The target is a PilZ domain-containing protein from Sphingobium.

Target sequence: MSYNEGDSPRSGGRDSMFLLAILRDVQGKELGKAIVRNLSATGMLAEGSFDLKRGDIVRFALGQAGELSGEVMRVEEGRCGIQFHREIDPAAARRRIGSRAPSAASPQTLKK

Starting minibinder sequence: MINVKLLFRELSKSGIRIERSNAVQEGNELYVALEVTRKGKKRLAVIVKIKPPPLPANNPPKPDYGNGFLEIEVESNDLEKVPEILKKYL

A model of the two together, with the target as the first chain:
Amino acid sequence: MSYNEGDSPRSGGRDSMFLLAILRDVQGKELGKAIVRNLSATGMLAEGSFDLKRGDIVRFALGQAGELSGEVMRVEEGRCGIQFHREIDPAAARRRIGSRAPSAASPQTLKK
Amino acid sequence: MINVKLLFRELSKSGIRIERSNAVQEGNELYVALEVTRKGKKRLAVIVKIKPPPLPANNPPKPDYGNGFLEIEVESNDLEKVPEILKKYL
Repeated sequence: MSYNEGDSPRSGGRDSMFLLAILRDVQGKELGKAIVRNLSATGMLAEGSFDLKRGDIVRFALGQAGELSGEVMRVEEGRCGIQFHREIDPAAARRRIGSRAPSAASPQTLKK
Repeated sequence: MINVKLLFRELSKSGIRIERSNAVQEGNELYVALEVTRKGKKRLAVIVKIKPPPLPANNPPKPDYGNGFLEIEVESNDLEKVPEILKKYL
């Protein structure tokens, strides 16, 4: 069974998601690990401690959305906003690699 | 392969509640981000790096608290040691 505890309704509101992103520079060197707190088709809010500045290019993977890159658009204490270089499906980013997308006909999804 | 369920069992056995988690596989290593509590009070954010054991020796877990999160590096055969480390911060 896929792991899914982070989707509880109690985790809604201002920190509604908890996704790990490992941020890398364009050479592939790890810049740091971040928790994605907010995610849209065009960008994300990443929490962590980084030496990033506006205009920096970062690479990362987000679940089934795969490998991505983006530009740092703003920097706040402990957080940064990243605009993706391509649009993504936010639901795919929340699904882990190796998980199946929901299906109405799957016997495993009908069994409790 | 590394089985995150074993880590979760060890945490539960030690009275550590997992509020949220997310895991990322990179090569033969697994990174597990955890938001945990103990006794319903103190909340801790931690990233556990789980790697396959080196041959021929065991390595002890190595906690590091320098990147805004607690990070623990542990071999996959030493997951029972993670709760003991976390209790020092919880």

No experimental data lie behind these structures or binding outcomes; all are computed predictions.

## Mutant 1: Lys5 and Ala33

With valine in place of Lys5 and glutamine in place of Ala33, predicted binding fell sharply below that of the starting design, the initial reference. On the binder's second strand, Ala33 had rested against target Phe18 and Leu20, whereas Lys5, in the first helix, had no lasting contact. The mutant could not be placed reliably, perhaps because a long polar side chain did not fit that hydrophobic patch.

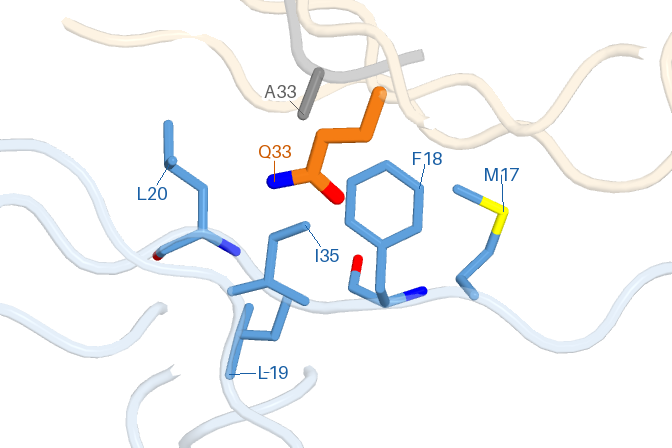
Glutamine (orange) in place of binder Ala33 (gray), with target residues including Phe18, Leu20 and Ile35 in blue. Throughout, dashed lines are the polar contacts of just the one model drawn; some don't hold up in repeat predictions, and the text doesn't count them.

## Mutant 2: Ser21 and Glu71

The binder received tryptophan in place of Ser21 and lysine in place of Glu71, and modelled binding declined. The pose shifted, and the first-strand tryptophan lay against target Arg96. On the fourth strand, however, the charge reversal removed Glu71's salt bridge to target Lys33, a plausible cost. Neither mutation was kept.

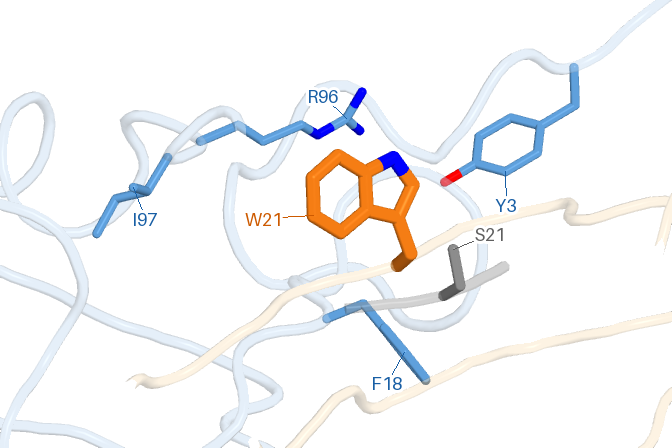
Tryptophan in place of binder Ser21, with target Tyr3, Phe18, Arg96 and Ile97.

## Mutant 3: Asn22 and Lys49

If given aspartate in place of Asn22 and glutamate in place of Lys49, the binder was expected to bind better. On the first strand, Asp22 preserved asparagine's contact with target Leu19 and hydrogen bond to the Leu20 backbone, adding packing against Phe18 and Leu20 and a salt bridge to Arg96. In the shifted pose, third-strand Glu49 took over from Glu71 as the partner of target Lys33. Both new acids thus met basic residues, and either could explain the gain. This became the reference.

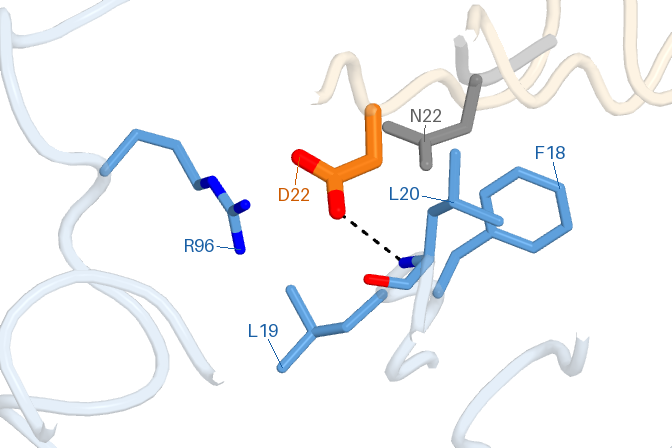
Aspartate in place of binder Asn22, with target Phe18, Leu19, Leu20 and Arg96.

## Mutant 4: Lys5 and Arg20

In the case of leucine in place of Lys5 and glutamate in place of Arg20, predicted affinity stayed about level. Position 5 remained off the interface. First-strand Glu20 still leaned on target Phe18 and removed a positive charge from beside target Arg37, but that apparent relief brought no net benefit as the pose shifted. The reference stood.

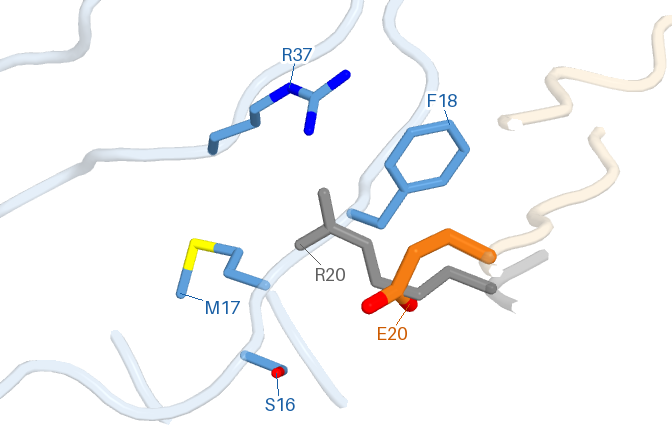
Glutamate in place of binder Arg20, with target Ser16, Met17, Phe18 and Arg37.

## Mutant 5: Ser21 and Val24

With phenylalanine in place of Ser21 and glycine in place of Val24, computed binding went down. The ring only grazed target Phe18, as serine had, while glycine gave up valine's packing against target Leu20 and the pose moved. Lost hydrophobic cover, or a more flexible first strand, may have been responsible. The pair was dropped.

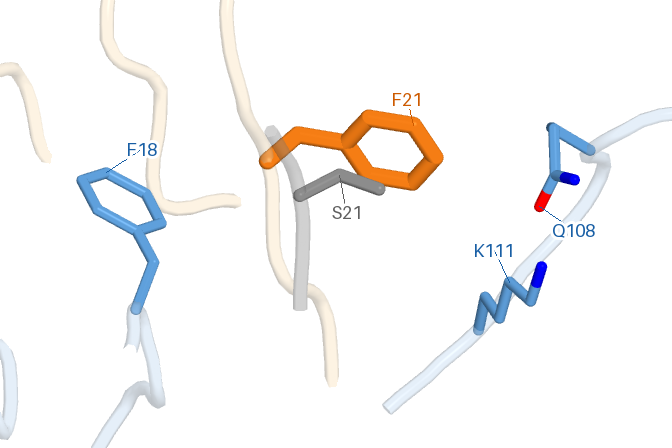
Phenylalanine in place of binder Ser21, with target Phe18, Gln108 and Lys111.

## Mutant 6: Lys5 and Tyr31

The binder took proline in place of Lys5 and histidine in place of Tyr31, with essentially no change in predicted binding. Although the pose shifted, second-strand His31 lay against target Ile22 and Lys33 as tyrosine had, suggesting that a smaller ring could serve there. Pro5 made no persistent target contact. The reference was retained.

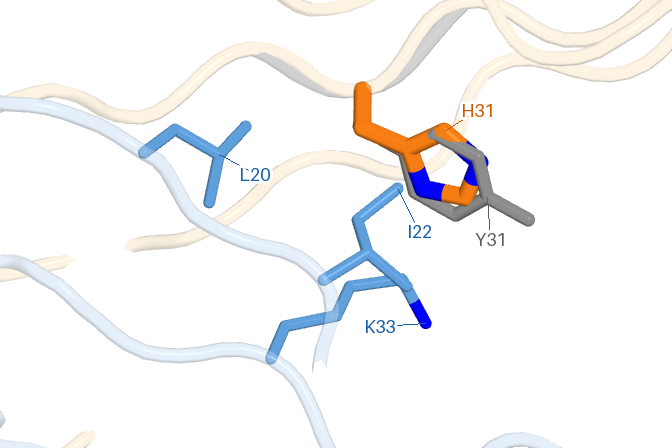
Histidine in place of binder Tyr31, with target Leu20, Ile22 and Lys33, the old binder overlaid on the new pose.

## Mutant 7: Gln25 and Glu26

If it carried methionine in place of Gln25 and serine in place of Glu26, the binder was expected to bind much as before. First-strand Glu26 had touched target Ile22 and formed a salt bridge with Arg24. Serine hydrogen-bonded to that arginine instead, and binder Tyr31 gained a hydrogen bond to target Glu30, possibly compensating. Position 25 stayed unengaged, and neither mutation was adopted.

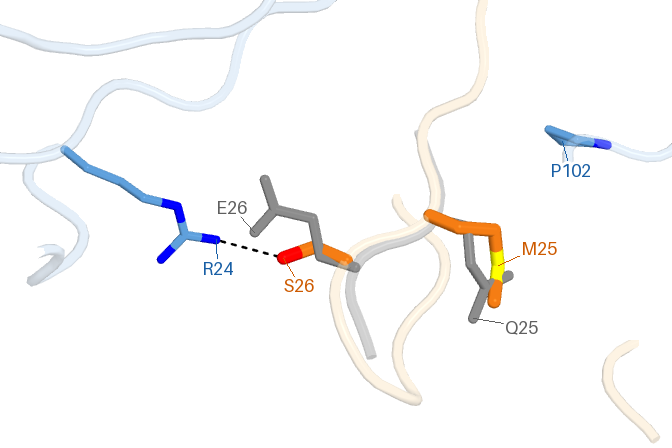
Serine and methionine in place of binder Glu26 and Gln25, with target Arg24 and Pro102, the old binder overlaid on the new pose.

## Mutant 8: Glu26 and Glu35

Given glutamine in place of Glu26 and arginine in place of Glu35, affinity was predicted to decrease. The glutamates' salt bridges to target Arg24 and Arg37 disappeared. Second-strand Arg35 still covered target Phe18 but brought its positive charge near Arg37. Poorer charge matching seemed the likely cause, and the pair was discarded.

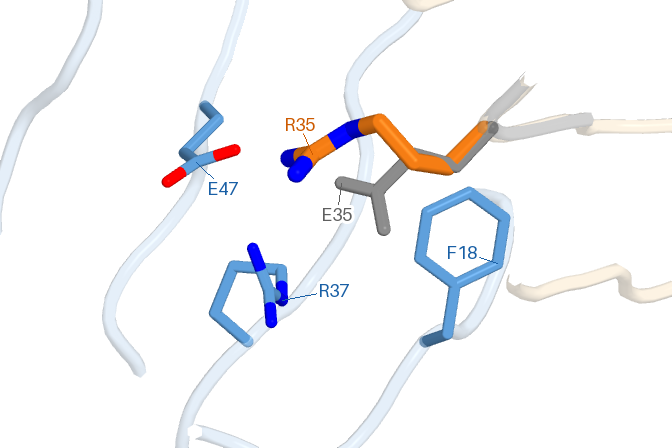
Arginine in place of binder Glu35, with target Phe18, Arg37 and Glu47, the old binder overlaid on the new pose.

## Mutant 9: Ala23 and Ala33

With asparagine in place of Ala23 and isoleucine in place of Ala33, modelled binding dropped steeply. Position 23 still only brushed target Arg96. Ile33 reached target Phe18, Leu19 and Leu20 but lost Ile35, and binder Asp22 and Ile47 no longer packed against Leu20. The branched side chain may have propped the surfaces apart. The reference held.

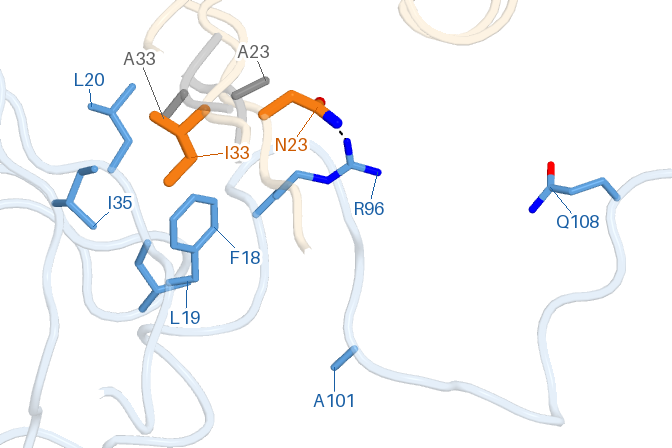
Isoleucine and asparagine in place of binder Ala33 and Ala23, with target residues including Phe18, Leu20 and Arg96.

## Mutant 10: Ser21 and Ala33

The mutations were threonine in place of Ser21 and serine in place of Ala33, and the predicted result was weaker binding. Thr21 made only glancing contacts. Ser33 stayed against target Phe18 and Leu20 but lost Ile35. Even a small hydroxyl may be costly to bury among such nonpolar residues. Neither mutation went forward.

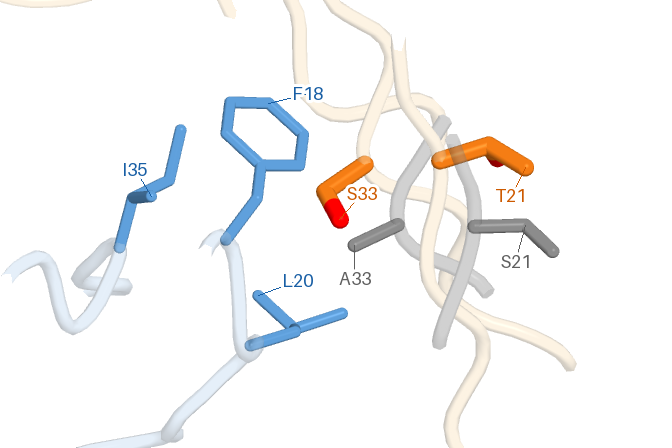
Serine and threonine in place of binder Ala33 and Ser21, with target Phe18, Leu20 and Ile35.

## Mutant 11: Leu34 and Gly68

If valine stood in place of Leu34 and lysine in place of Gly68, binding was expected to improve. Their own contacts did not explain this: second-strand Val34 merely skimmed target Phe18, as leucine had, and Lys68, in a loop, scarcely reached target Glu77.

The binder did settle differently, bringing its Leu44, Val46 and Phe69 against target Phe18, Lys33 and Ser49, respectively. Binder Ile47 left target Leu20 and Lys33, and binder Glu49 lost its salt bridge. The benefit may therefore have been indirect. Both mutations joined the reference.

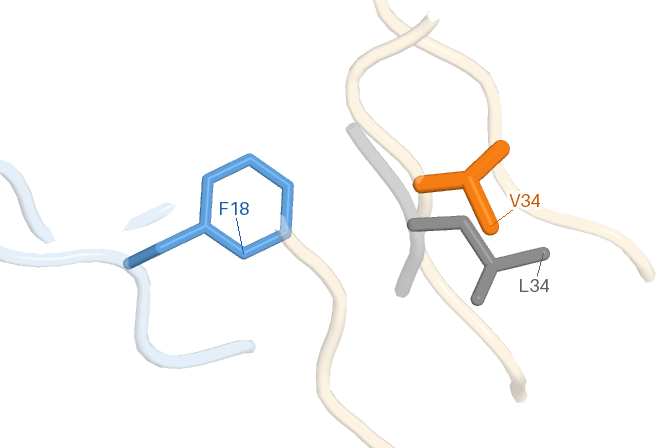
Valine in place of binder Leu34, with target Phe18.

## Mutant 12: Asn28 and Ile47

In the case of histidine in place of Asn28 and valine in place of Ile47, computed affinity hardly moved. His28, in a loop, stayed free of the target. Third-strand Val47 restored packing against target Leu20 and Lys33, and binder Glu29 paired with target Arg24, but binder Asp22, Leu44 and Val46 lost packing contacts. The exchanges apparently balanced, and the reference was unchanged.

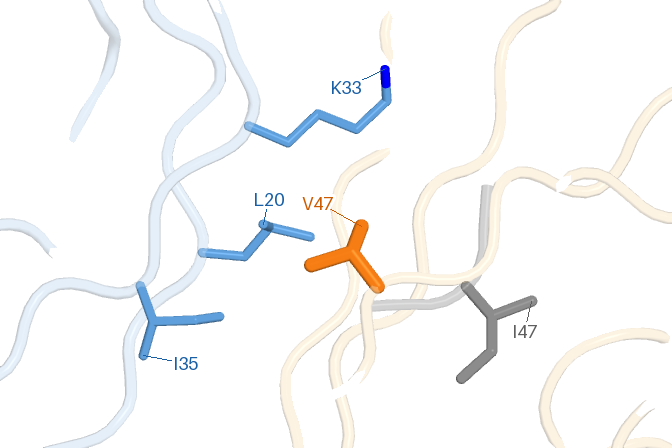
Valine in place of binder Ile47, with target Leu20, Lys33 and Ile35, the old binder overlaid on the new pose.

## Mutant 13: Ser21 and Ala33

With histidine in place of Ser21 and valine in place of Ala33, predicted binding went down. His21 remained peripheral. Val33 added contact with target Ile35, but the pose shifted and binder Asp22 and Leu44 came away from target Phe18. As with isoleucine, extra bulk seemed to come at its neighbours' expense. The pair was set aside.

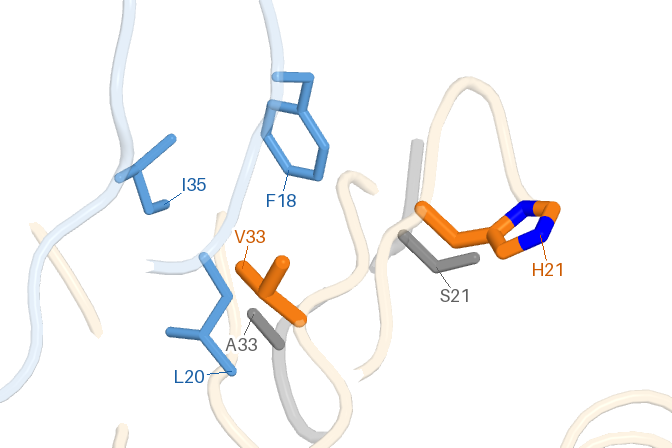
Valine and histidine in place of binder Ala33 and Ser21, with target Phe18, Leu20 and Ile35.

## Mutant 14: Val34 and Val46

The binder received lysine in place of Val34 and glutamine in place of Val46, and modelled binding declined severely. Val46 had rested against target Lys33, while Val34 hardly met the target. No trustworthy complex emerged. Valine suits β-strands, so polar replacements on the second and third strands may have unsettled the binder's own sheet. Both valines stayed.

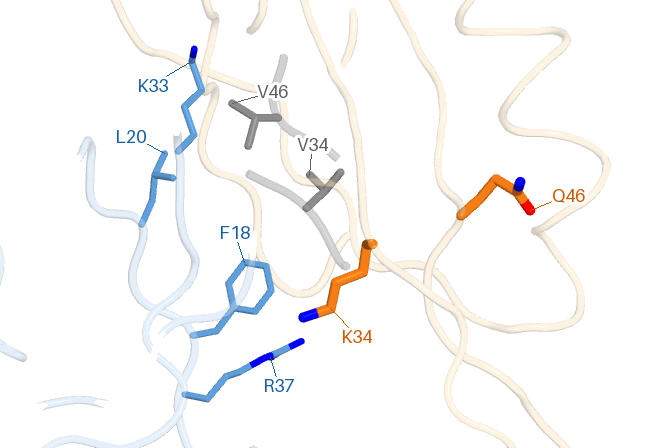
Glutamine and lysine in place of binder Val46 and Val34, overlaid on the earlier pose, with target Phe18, Leu20, Lys33 and Arg37.

## Mutant 15: Glu35 and Glu71

If threonine stood in place of Glu35 and methionine in place of Glu71, binding was expected to be badly compromised. In the reference, these glutamates formed salt bridges with target Arg37 and Lys33, which neutral side chains cannot reproduce. That loss was a reasonable explanation, although the mutant's pose was too uncertain to inspect. Both acids were retained.

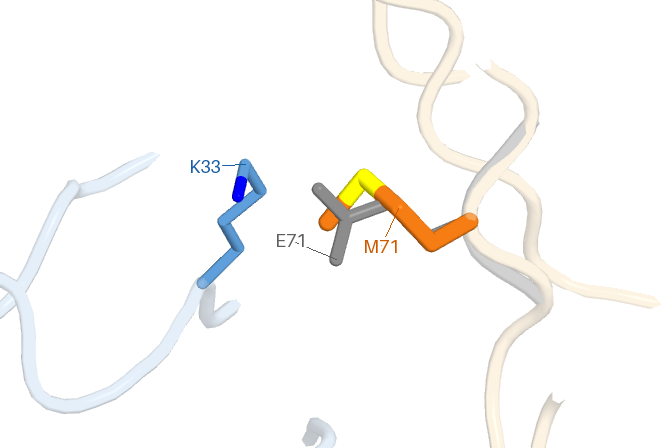
Methionine in place of binder Glu71, overlaid on the earlier pose, with target Lys33.

## Mutant 16: Arg20 and Leu44

Given leucine in place of Arg20 and tyrosine in place of Leu44, predicted affinity decreased greatly. Both original residues had lain against target Phe18, with third-strand Leu44 also meeting target Glu47. Tyrosine might have crowded that spot, but without a dependable pose or separate mutations the cause remained open. The reference stood.

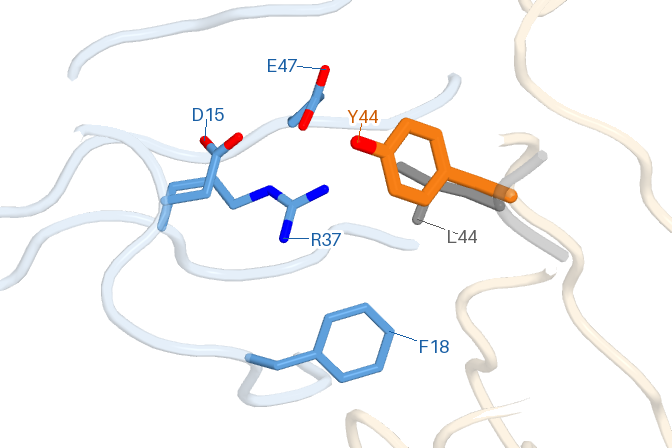
Tyrosine in place of binder Leu44, overlaid on the earlier pose, with target Asp15, Phe18, Arg37 and Glu47.

## Mutant 17: Arg20 and Phe69

With phenylalanine in place of Arg20 and threonine in place of Phe69, computed binding went down. Position 20 kept its contact with target Phe18 in a shifted pose. The loop residue Phe69 had spread across target Lys33, Ile35, Gly48 and Ser49, a surface that threonine only grazed. Losing the broad ring probably mattered, and the pair was not kept.

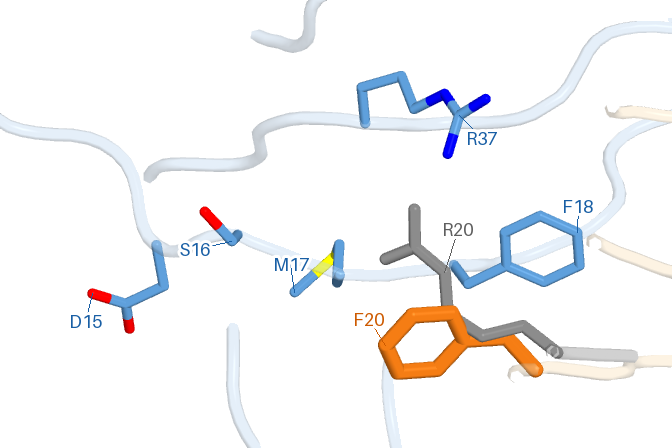
Phenylalanine in place of binder Arg20, with target residues including Asp15, Phe18 and Arg37.

## Mutant 18: Ala33 and Val48

The binder took arginine in place of Ala33 and isoleucine in place of Val48, and the outcome was a large decline in predicted binding. No reliable pose was found. Third-strand Val48 had only brushed target Lys33 and its replacement was conservative, so suspicion fell on forcing a long, charged arginine against target Phe18 and Leu20. Both mutations were dropped.

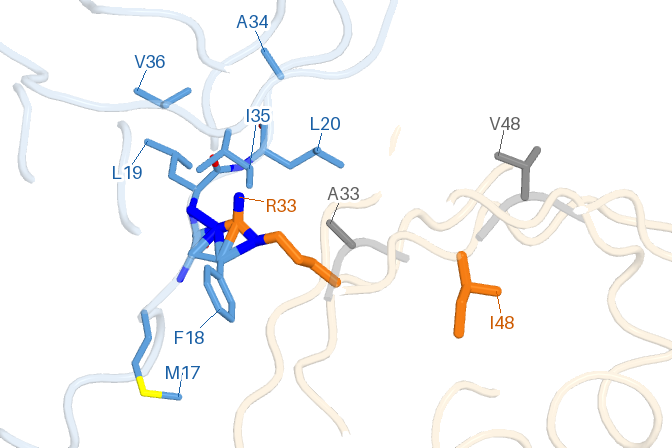
Arginine and isoleucine in place of binder Ala33 and Val48, with target residues including Phe18, Leu20 and Ile35.

## The resulting design

Mutant 11 was the best overall, with far better predicted binding than the start. It carried aspartate in place of Asn22, valine in place of Leu34, glutamate in place of Lys49 and lysine in place of Gly68, and its interface was modelled with confidence.

Final sequence: MINVKLLFRELSKSGIRIERSDAVQEGNELYVAVEVTRKGKKRLAVIVEIKPPPLPANNPPKPDYGNKFLEIEVESNDLEKVPEILKKYL

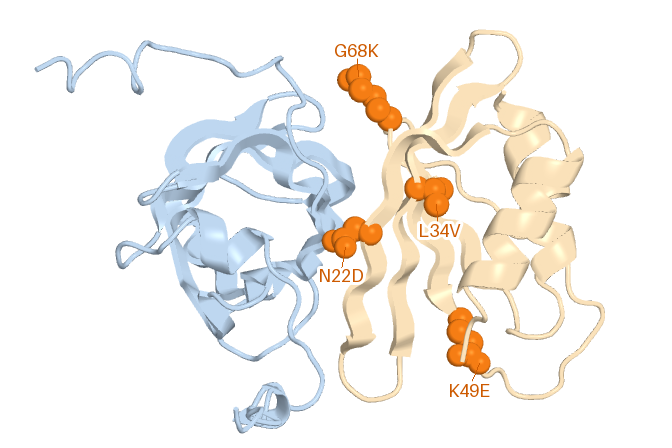
The final complex, with the target pale blue, the binder pale orange and side chains that differ from the start as orange spheres.

The predictions favored a sheet fitted closely over target Phe18 and Leu20, with a small nonpolar residue at binder position 33. Every mutant that replaced this alanine fared worse, though each carried another mutation too. Around it, the favored design used aliphatic side chains at binder positions 24, 44 and 46, a broad aromatic at 69, and a ring at 31, where histidine served about as well as tyrosine.

They also favored acids facing the target's basic residues: binder Asp22 toward Arg96 while hydrogen-bonding to the target's Leu20 backbone, and binder Glu35 and Glu71 toward Arg37 and Lys33. Binder position 26, facing target Arg24, accepted either glutamate or serine. On this computed evidence, the things to avoid were bulk or polarity at binder position 33, neutralizing or reversing the acids at 35 and 71, trimming Val24 or Phe69, and putting polar residues at 34 and 46 together.